Changes to a minibinder against a Bacteroidota aspartate kinase

The target was aspartate kinase from Bacteroidota, possibly a single domain of it, with this sequence: MITIPQAVETIIKEQPFISEALAEGLINVSALARKIKPDIEKILMKEIKHGAIVMALNRLNPQVEISLNRGIDKMISMLGDIIVRSDLSDYTYKNSDTLIQCHSKVFEMIAPHQDTFYTLVRGVHESNLVISSLHTNLVDEYFTHEVLHLKKENLSAITLKLHESNTQVPGFYYYILKAIAWEGINIAEVISTSYEFTVLVNDEDVDRAFSVLNKLRKKK

The starting binder had this sequence: SREVMKEVIQTLEDLVARLQSDIKWFFENNPEPTDEQLQDLKDYVRDDVEDTLDYAIELIKKNQ

Here is the predicted structure of the unmutated complex.
């Protein structure tokens, strides 16, 4: 048996903007009840009175969100340096039996003494490569016979250094991405390792993206 | 059966606890409630009580 509180909780948890604003007391609960009523009635397979939904919304316990926010605040206080790399190009190729050899050739050409940005992600059907635009001629030359799905130019990478203790905080990446998204900044790629979180944005957006992330780091 | 009656008792005990908690919470957060707020509480409580009692009755009927 699914109860009205359970159905309301399910729907609200699926809507992070509404859930967050509701926890802060910023939402007209009666209006929200009217909006979600059709979805509640689908879940419960019966008509539900408006007032029952209003009561369930007011009763909703935000304890999980409060605990998550405390973990995020601690994580933000422990953020390391922000590193920006400009003039990057992003290539997406169809996976093939020869693709890895192409990457090896490019890597050998750029490796010896460079602080050169180079990443490779092999997915299920395609592989992604991000490289300094200084070296795109190498990619174009060695990948001539590979199938290019997409190329993006004029990108900048913003890398957040993560503290070792921060890798286990739920919702941390969402908090970072939310801050960037609210500025209307498109994210071209996300590259994450255990201790580095990197977003690629257009060069024209990099100053704003850096400012947003720097404000998060200094929000204390 | 004995297992069915244990579930019926637990269902009813859970209802009593829920009603006590919900009503207490409501008046603590609405010490001077409007007629609309009171109607919202009534709608909520009625639905919970009716569904819970219907469930308990069906359990008893299926096992007689």

Every structure and outcome described here was predicted by computation, and none rests on a binding measurement.

The first candidate combined Asp22Pro and Asp40Leu. In the parent, Asp22 on the binder's first helix formed a salt bridge with target Arg59, and Asp40 on its second helix lay against target Gly51 and Val54. Predicted affinity fell. The candidate could not be placed on the target with confidence, so there were no new contacts to read. Proline removes the charge and tends to break a helix, but either change could have been responsible.

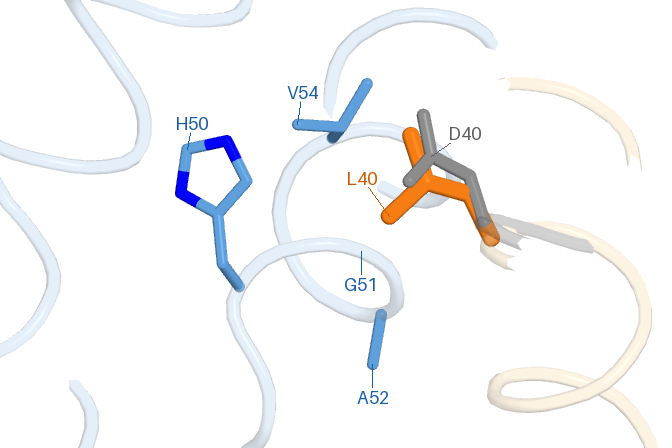
Asp40Leu laid onto the parent's pose near target His50, Gly51, Ala52 and Val54, with the old side chain in gray, the new one in orange and target residues in blue. The close-ups each come from a single predicted structure, whose polar contacts are dashed; the description keeps to bonds found in a majority of the models.

Next came Asp47Ile, on the second helix, where the aspartate touched target Ile4 and paired with target Lys46. This left predicted affinity about where it was, and the parent stayed. The isoleucine rested against both of those residues, so nonpolar contact may have roughly made up for the lost salt bridge.

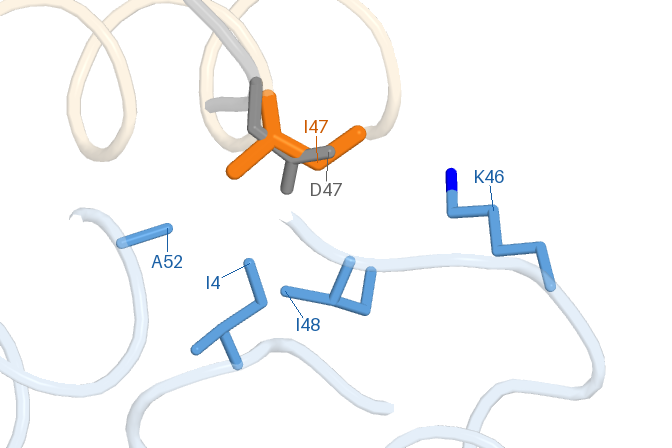
Asp47Ile, with target Ile4, Lys46, Ile48 and Ala52.

Trp25Glu replaced a first-helix tryptophan that lay across target Met55, Asn58 and Arg59. The modelled interface deteriorated, and no reliable binding arrangement emerged. An acid beside an arginine can look attractive, but glutamate probably could not replace the broad surface that an indole ring offers to methionine and arginine side chains.

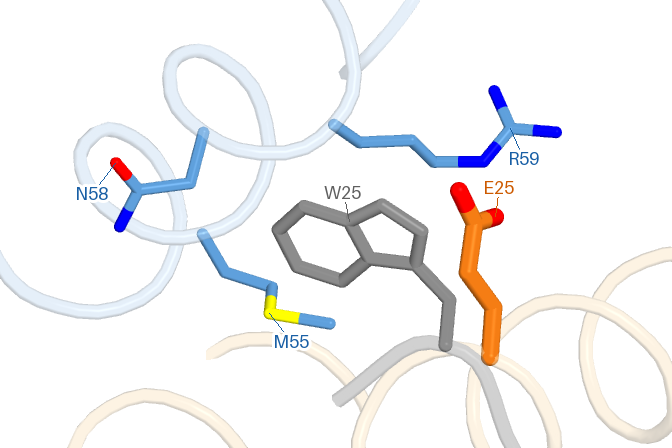
Trp25Glu, with target Met55, Asn58 and Arg59.

Asp40Met returned to the binder aspartate facing target Gly51 and Val54. The change was predicted to diminish binding, and the binder's position became uncertain. A target glycine lets another helix come very close, so a longer, nonpolar side chain may have fitted this spot less well than the short aspartate.

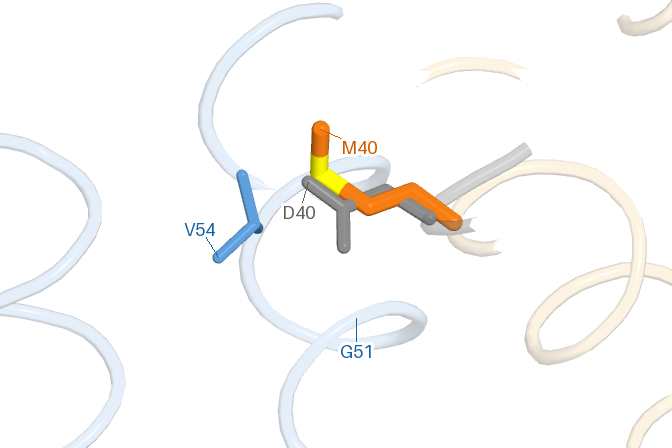
Asp40Met, with target Gly51 and Val54.

The following candidate changed that same aspartate, as Asp40Ile, and added Tyr44Ile one turn along the helix. The tyrosine had nestled among target Pro5, Ala52, Met55 and Ala56. Predicted affinity fell, again without a trustworthy placement. Losing the aromatic ring was a plausible cost, but every candidate with a hydrophobic residue at binder position 40 had fared poorly, so the fall could not be assigned to Tyr44Ile.

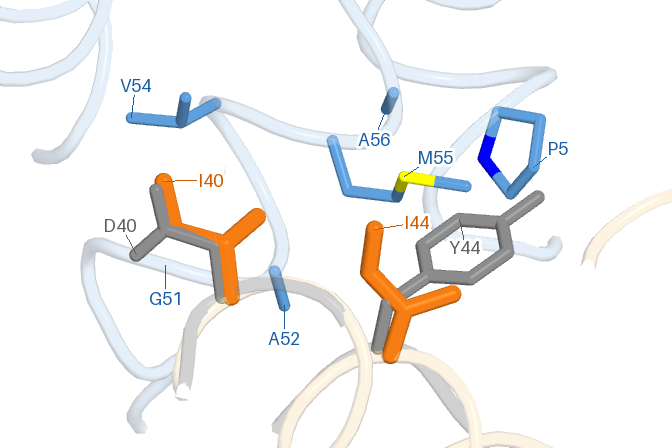
Tyr44Ile and Asp40Ile laid onto the parent's pose, with target Pro5, Gly51, Ala52, Val54, Met55 and Ala56.

Glu50Asp shortened an acidic side chain on the second helix that had no consistent contact with the target. Predicted affinity rose, and this candidate became the parent. The aspartate made no consistent contact either, so the contacts did not explain the gain.

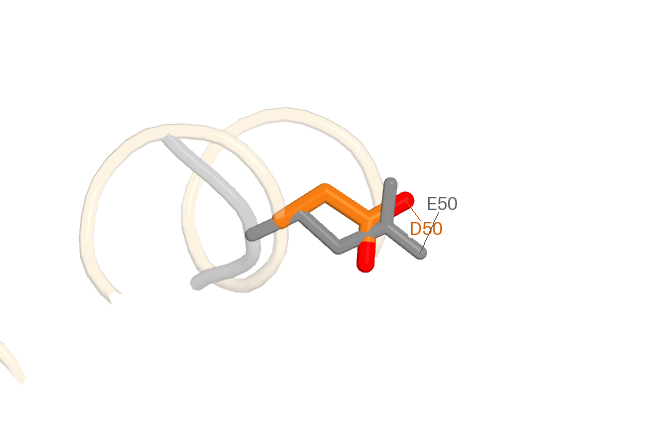
Glu50Asp, with no target residue near enough to be drawn.

On that parent, Asp47Leu and Asp51His were made together. Both second-helix aspartates had formed salt bridges with target Lys46, and Asp47 also touched target Ile4. The modelled interface improved greatly, and both changes were carried forward. Binder Leu47 contacted target Ile4, Lys46, Ile48 and Ala52. Binder His51 settled against target Met1, Leu44 and Lys46 and hydrogen-bonded to the backbone of target Ile2.

Contacts appeared elsewhere too: binder Arg18 met target Thr3, binder Thr52 met target Met1, and binder Asp54 took up a salt bridge with target Lys46. The gain probably came from a closer hold on the start of the target chain, with the lysine still supplied with an acidic partner. This candidate alone could not show which change mattered more.

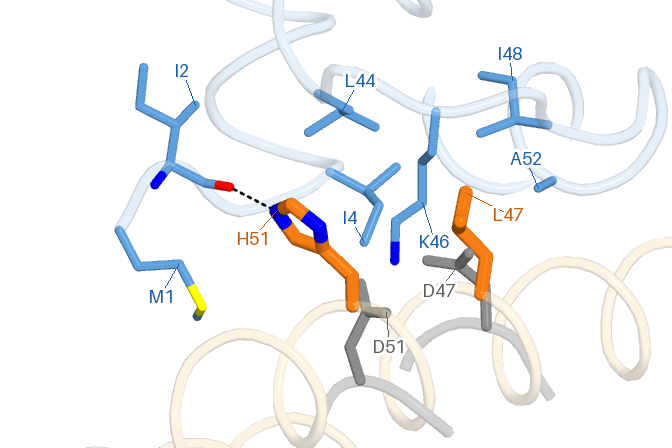
Asp47Leu and Asp51His, with target Met1, Ile2, Ile4, Leu44, Lys46, Ile48 and Ala52.

Thr52Tyr then enlarged the second-helix threonine that had come to touch target Met1. Predicted affinity fell sharply. The tyrosine reached target Met1 and Thr3, but binder Arg18 lost its contact with that threonine, and binder His51 lost target Leu44. The bulky ring seems to have made room for itself at the expense of the fit around it.

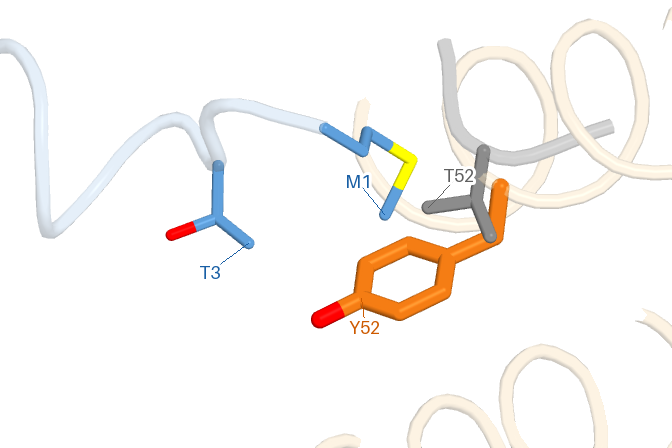
Thr52Tyr, with target Met1 and Thr3.

Leu47Asp put the original aspartate back in place of the leucine that sat among target Ile4, Lys46, Ile48 and Ala52. This was predicted to boost binding, and the candidate became the parent. The aspartate took on a different role from the one it had at the start. It now lay against target Ile48, Lys49 and Ala52, forming a salt bridge with Lys49 and a hydrogen bond to that residue's backbone, neither of which a leucine side chain can make.

This candidate differed from the earlier Glu50Asp parent only by Asp51His, so the histidine was enough for a large predicted gain, without the leucine. Its ring can both pack and hydrogen-bond, and it may have shifted the fit so that binder Asp47 could reach new partners.

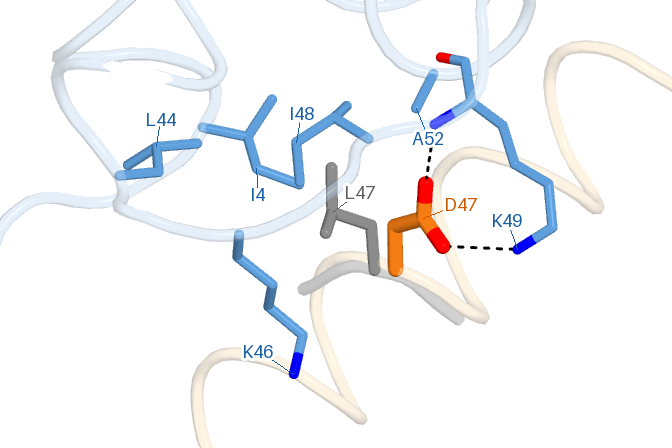
Leu47Asp, with target Ile4, Leu44, Lys46, Ile48, Lys49 and Ala52.

The next candidate paired Asp50Leu with Tyr55Pro, both on the second helix. In the parent, Asp50 only grazed target Lys46, while Tyr55 leaned on target Met1. The modelled interface deteriorated. Each new residue kept its predecessor's contact, but binder Asp47 lost its salt bridge with target Lys49, and binder His51 came away from target Met1 and Lys46. Proline may have distorted the helix that carries them, although its effect could not be separated from the leucine's.

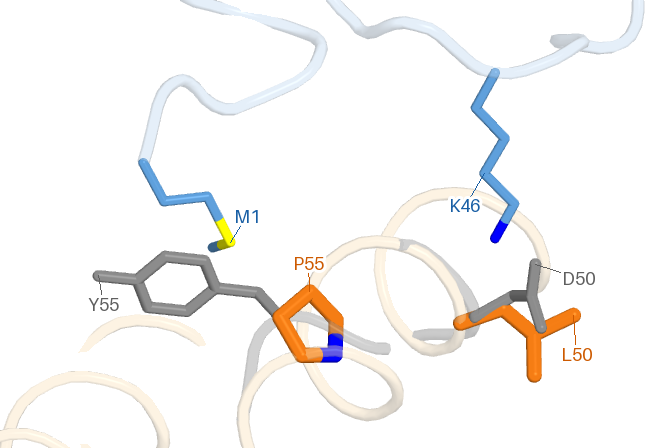
Tyr55Pro and Asp50Leu, with target Met1 and Lys46.

Trp25Glu was then tried alongside Asp54Glu. The binder's tryptophan still covered target Met55, Asn58 and Arg59, and its aspartate paired with target Lys46. Together the changes were predicted to diminish binding. Binder Glu54 kept the lysine salt bridge, and binder Glu25 formed one with target Arg59, but the ring's packing was gone. Binder Asp22 gained packing against that arginine, while binder Ser21 lost its hydrogen bond to it and binder Asp47 lost touch with target Ile48. The missing tryptophan was the likelier cause, since Trp25Glu alone had hurt an earlier parent.

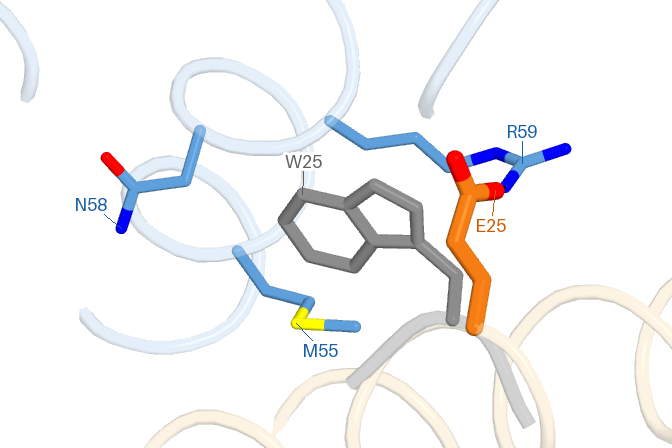
Trp25Glu, with target Met55, Asn58 and Arg59.

Arg46Glu reversed the charge of a second-helix residue that just brushed target Lys49. Predicted affinity hardly moved, and the parent was kept. The glutamate did form a salt bridge with the lysine, while binder Asp47 lost its contact with target Ile48. The gain and loss may have cancelled, or the new ion pair may have been worth little, as is common where water competes for the charges.

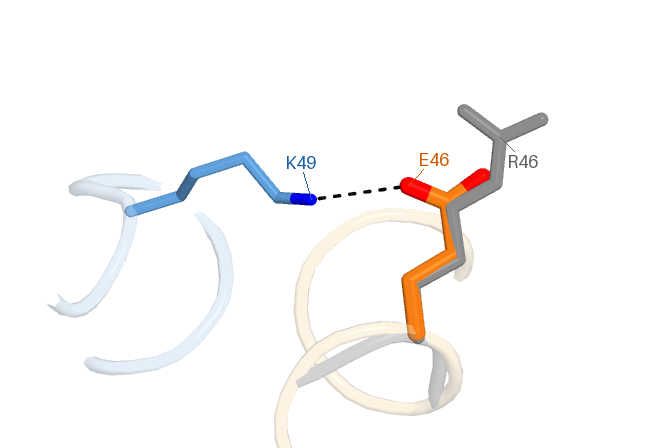
Arg46Glu, with target Lys49.

On the first helix, Ser21Glu replaced the serine that hydrogen-bonded to target Arg59. The modelled interface neither improved nor deteriorated appreciably, so the change was left out. A salt bridge took the place of the hydrogen bond. Because the arginine already had binder Asp22 as a partner, another acid perhaps had little to add.

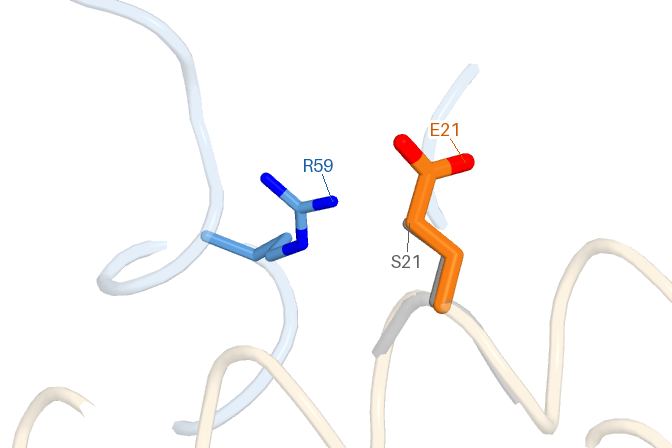
Ser21Glu, with target Arg59.

Asp43Pro altered a second-helix residue that sat against target Lys49, Gly51 and Ala52. There was a steep fall in predicted affinity, and the binder had no dependable position on the target. Proline lacks the backbone amide hydrogen that a helix needs, so it probably disturbed the stretch carrying binder Asp40, Tyr44 and Asp47, besides removing the aspartate itself.

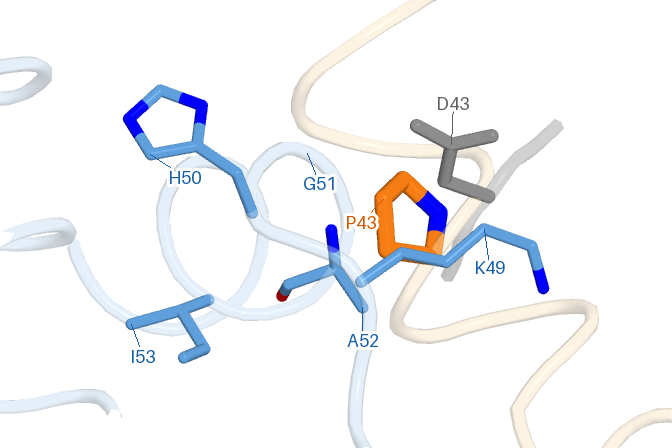
Asp43Pro laid onto the parent's pose, with target Lys49, His50, Gly51, Ala52 and Ile53.

Asp35Lys reversed a charge near the beginning of the second helix, at a position without lasting target contact. Binding was predicted to stay about the same, and the parent stood. The lysine also found no regular partner, which suggests that this charge mattered little to the interface.

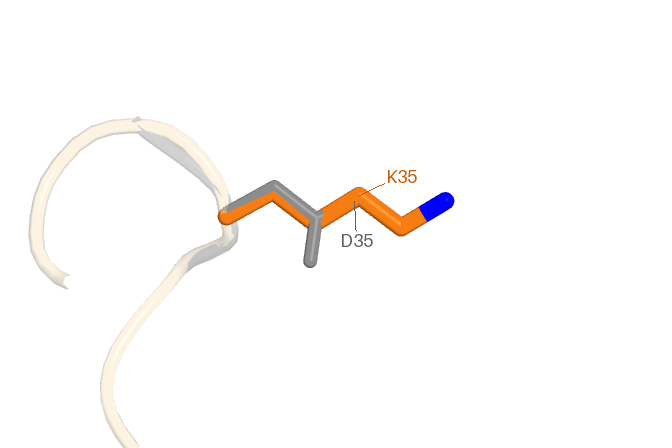
Asp35Lys, with no target residue near enough to be drawn.

Thr11Leu put a larger, nonpolar side chain on the first helix, where the threonine had only skimmed target Met1. Predicted affinity was essentially unchanged, and the change was not kept. The leucine made fuller contact with the methionine, but binder His51 lost its own, so one contact may simply have been traded for another.

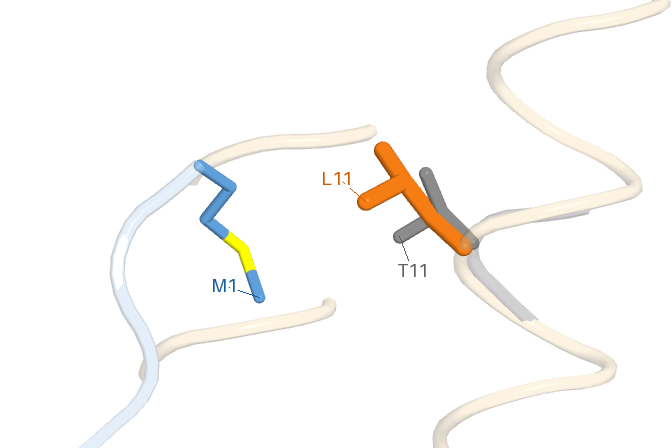
Thr11Leu, with target Met1.

Ser21Thr added a methyl group to the binder serine that hydrogen-bonded to target Arg59. Predicted affinity held level, leaving the parent in place. The threonine made only glancing contact with the arginine. With serine, glutamate and threonine all faring alike, that hydrogen bond probably contributed little.

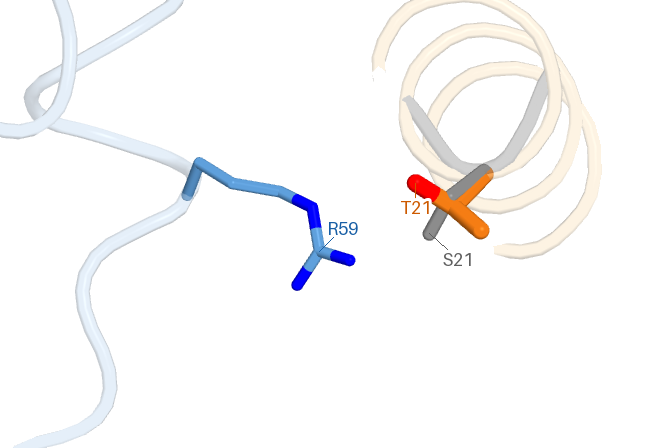
Ser21Thr, with target Arg59.

The best design overall was the candidate produced by Leu47Asp. It differed from the start only by Glu50Asp and Asp51His, and its predicted affinity was far higher, with a confidently modelled interface. Its sequence was: SREVMKEVIQTLEDLVARLQSDIKWFFENNPEPTDEQLQDLKDYVRDDVDHTLDYAIELIKKNQ

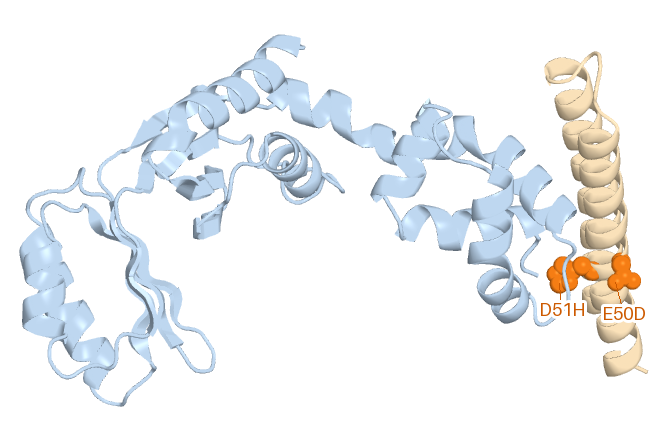
The whole final complex, with the target in pale blue, the binder in pale orange and the side chains from Glu50Asp and Asp51His as orange spheres.

So what did this target want from a binder? Most clearly, the predictions favored histidine at binder position 51, where a polar ring could lie against target Met1, Leu44 and Lys46 and hydrogen-bond to the backbone of target Ile2. With it in place, they favored aspartate over leucine at binder position 47, engaging both the charge and the backbone of target Lys49, while an acid at binder position 54 paired with target Lys46. Beside target Met1, the small binder Thr52 did much better than tyrosine. Aspartate was also preferred to glutamate at binder position 50, for reasons the contacts did not reveal.

Along the target helix from Gly51 to Arg59, the predictions favored keeping the short binder Asp40 and Asp43 opposite the glycine, and the large aromatic binder Trp25 over target Met55, Asn58 and Arg59. Binder Phe26, Leu41 and Tyr44 also surrounded that methionine, and binder Asp22 paired with the arginine, although none of these was tested alone. In the binder, the predictions argued against prolines in the contacting helices, hydrophobic replacements at position 40, bulk at position 52 and trading the tryptophan for a charge. Extra salt bridges from binder positions 21 and 46 brought no predicted benefit.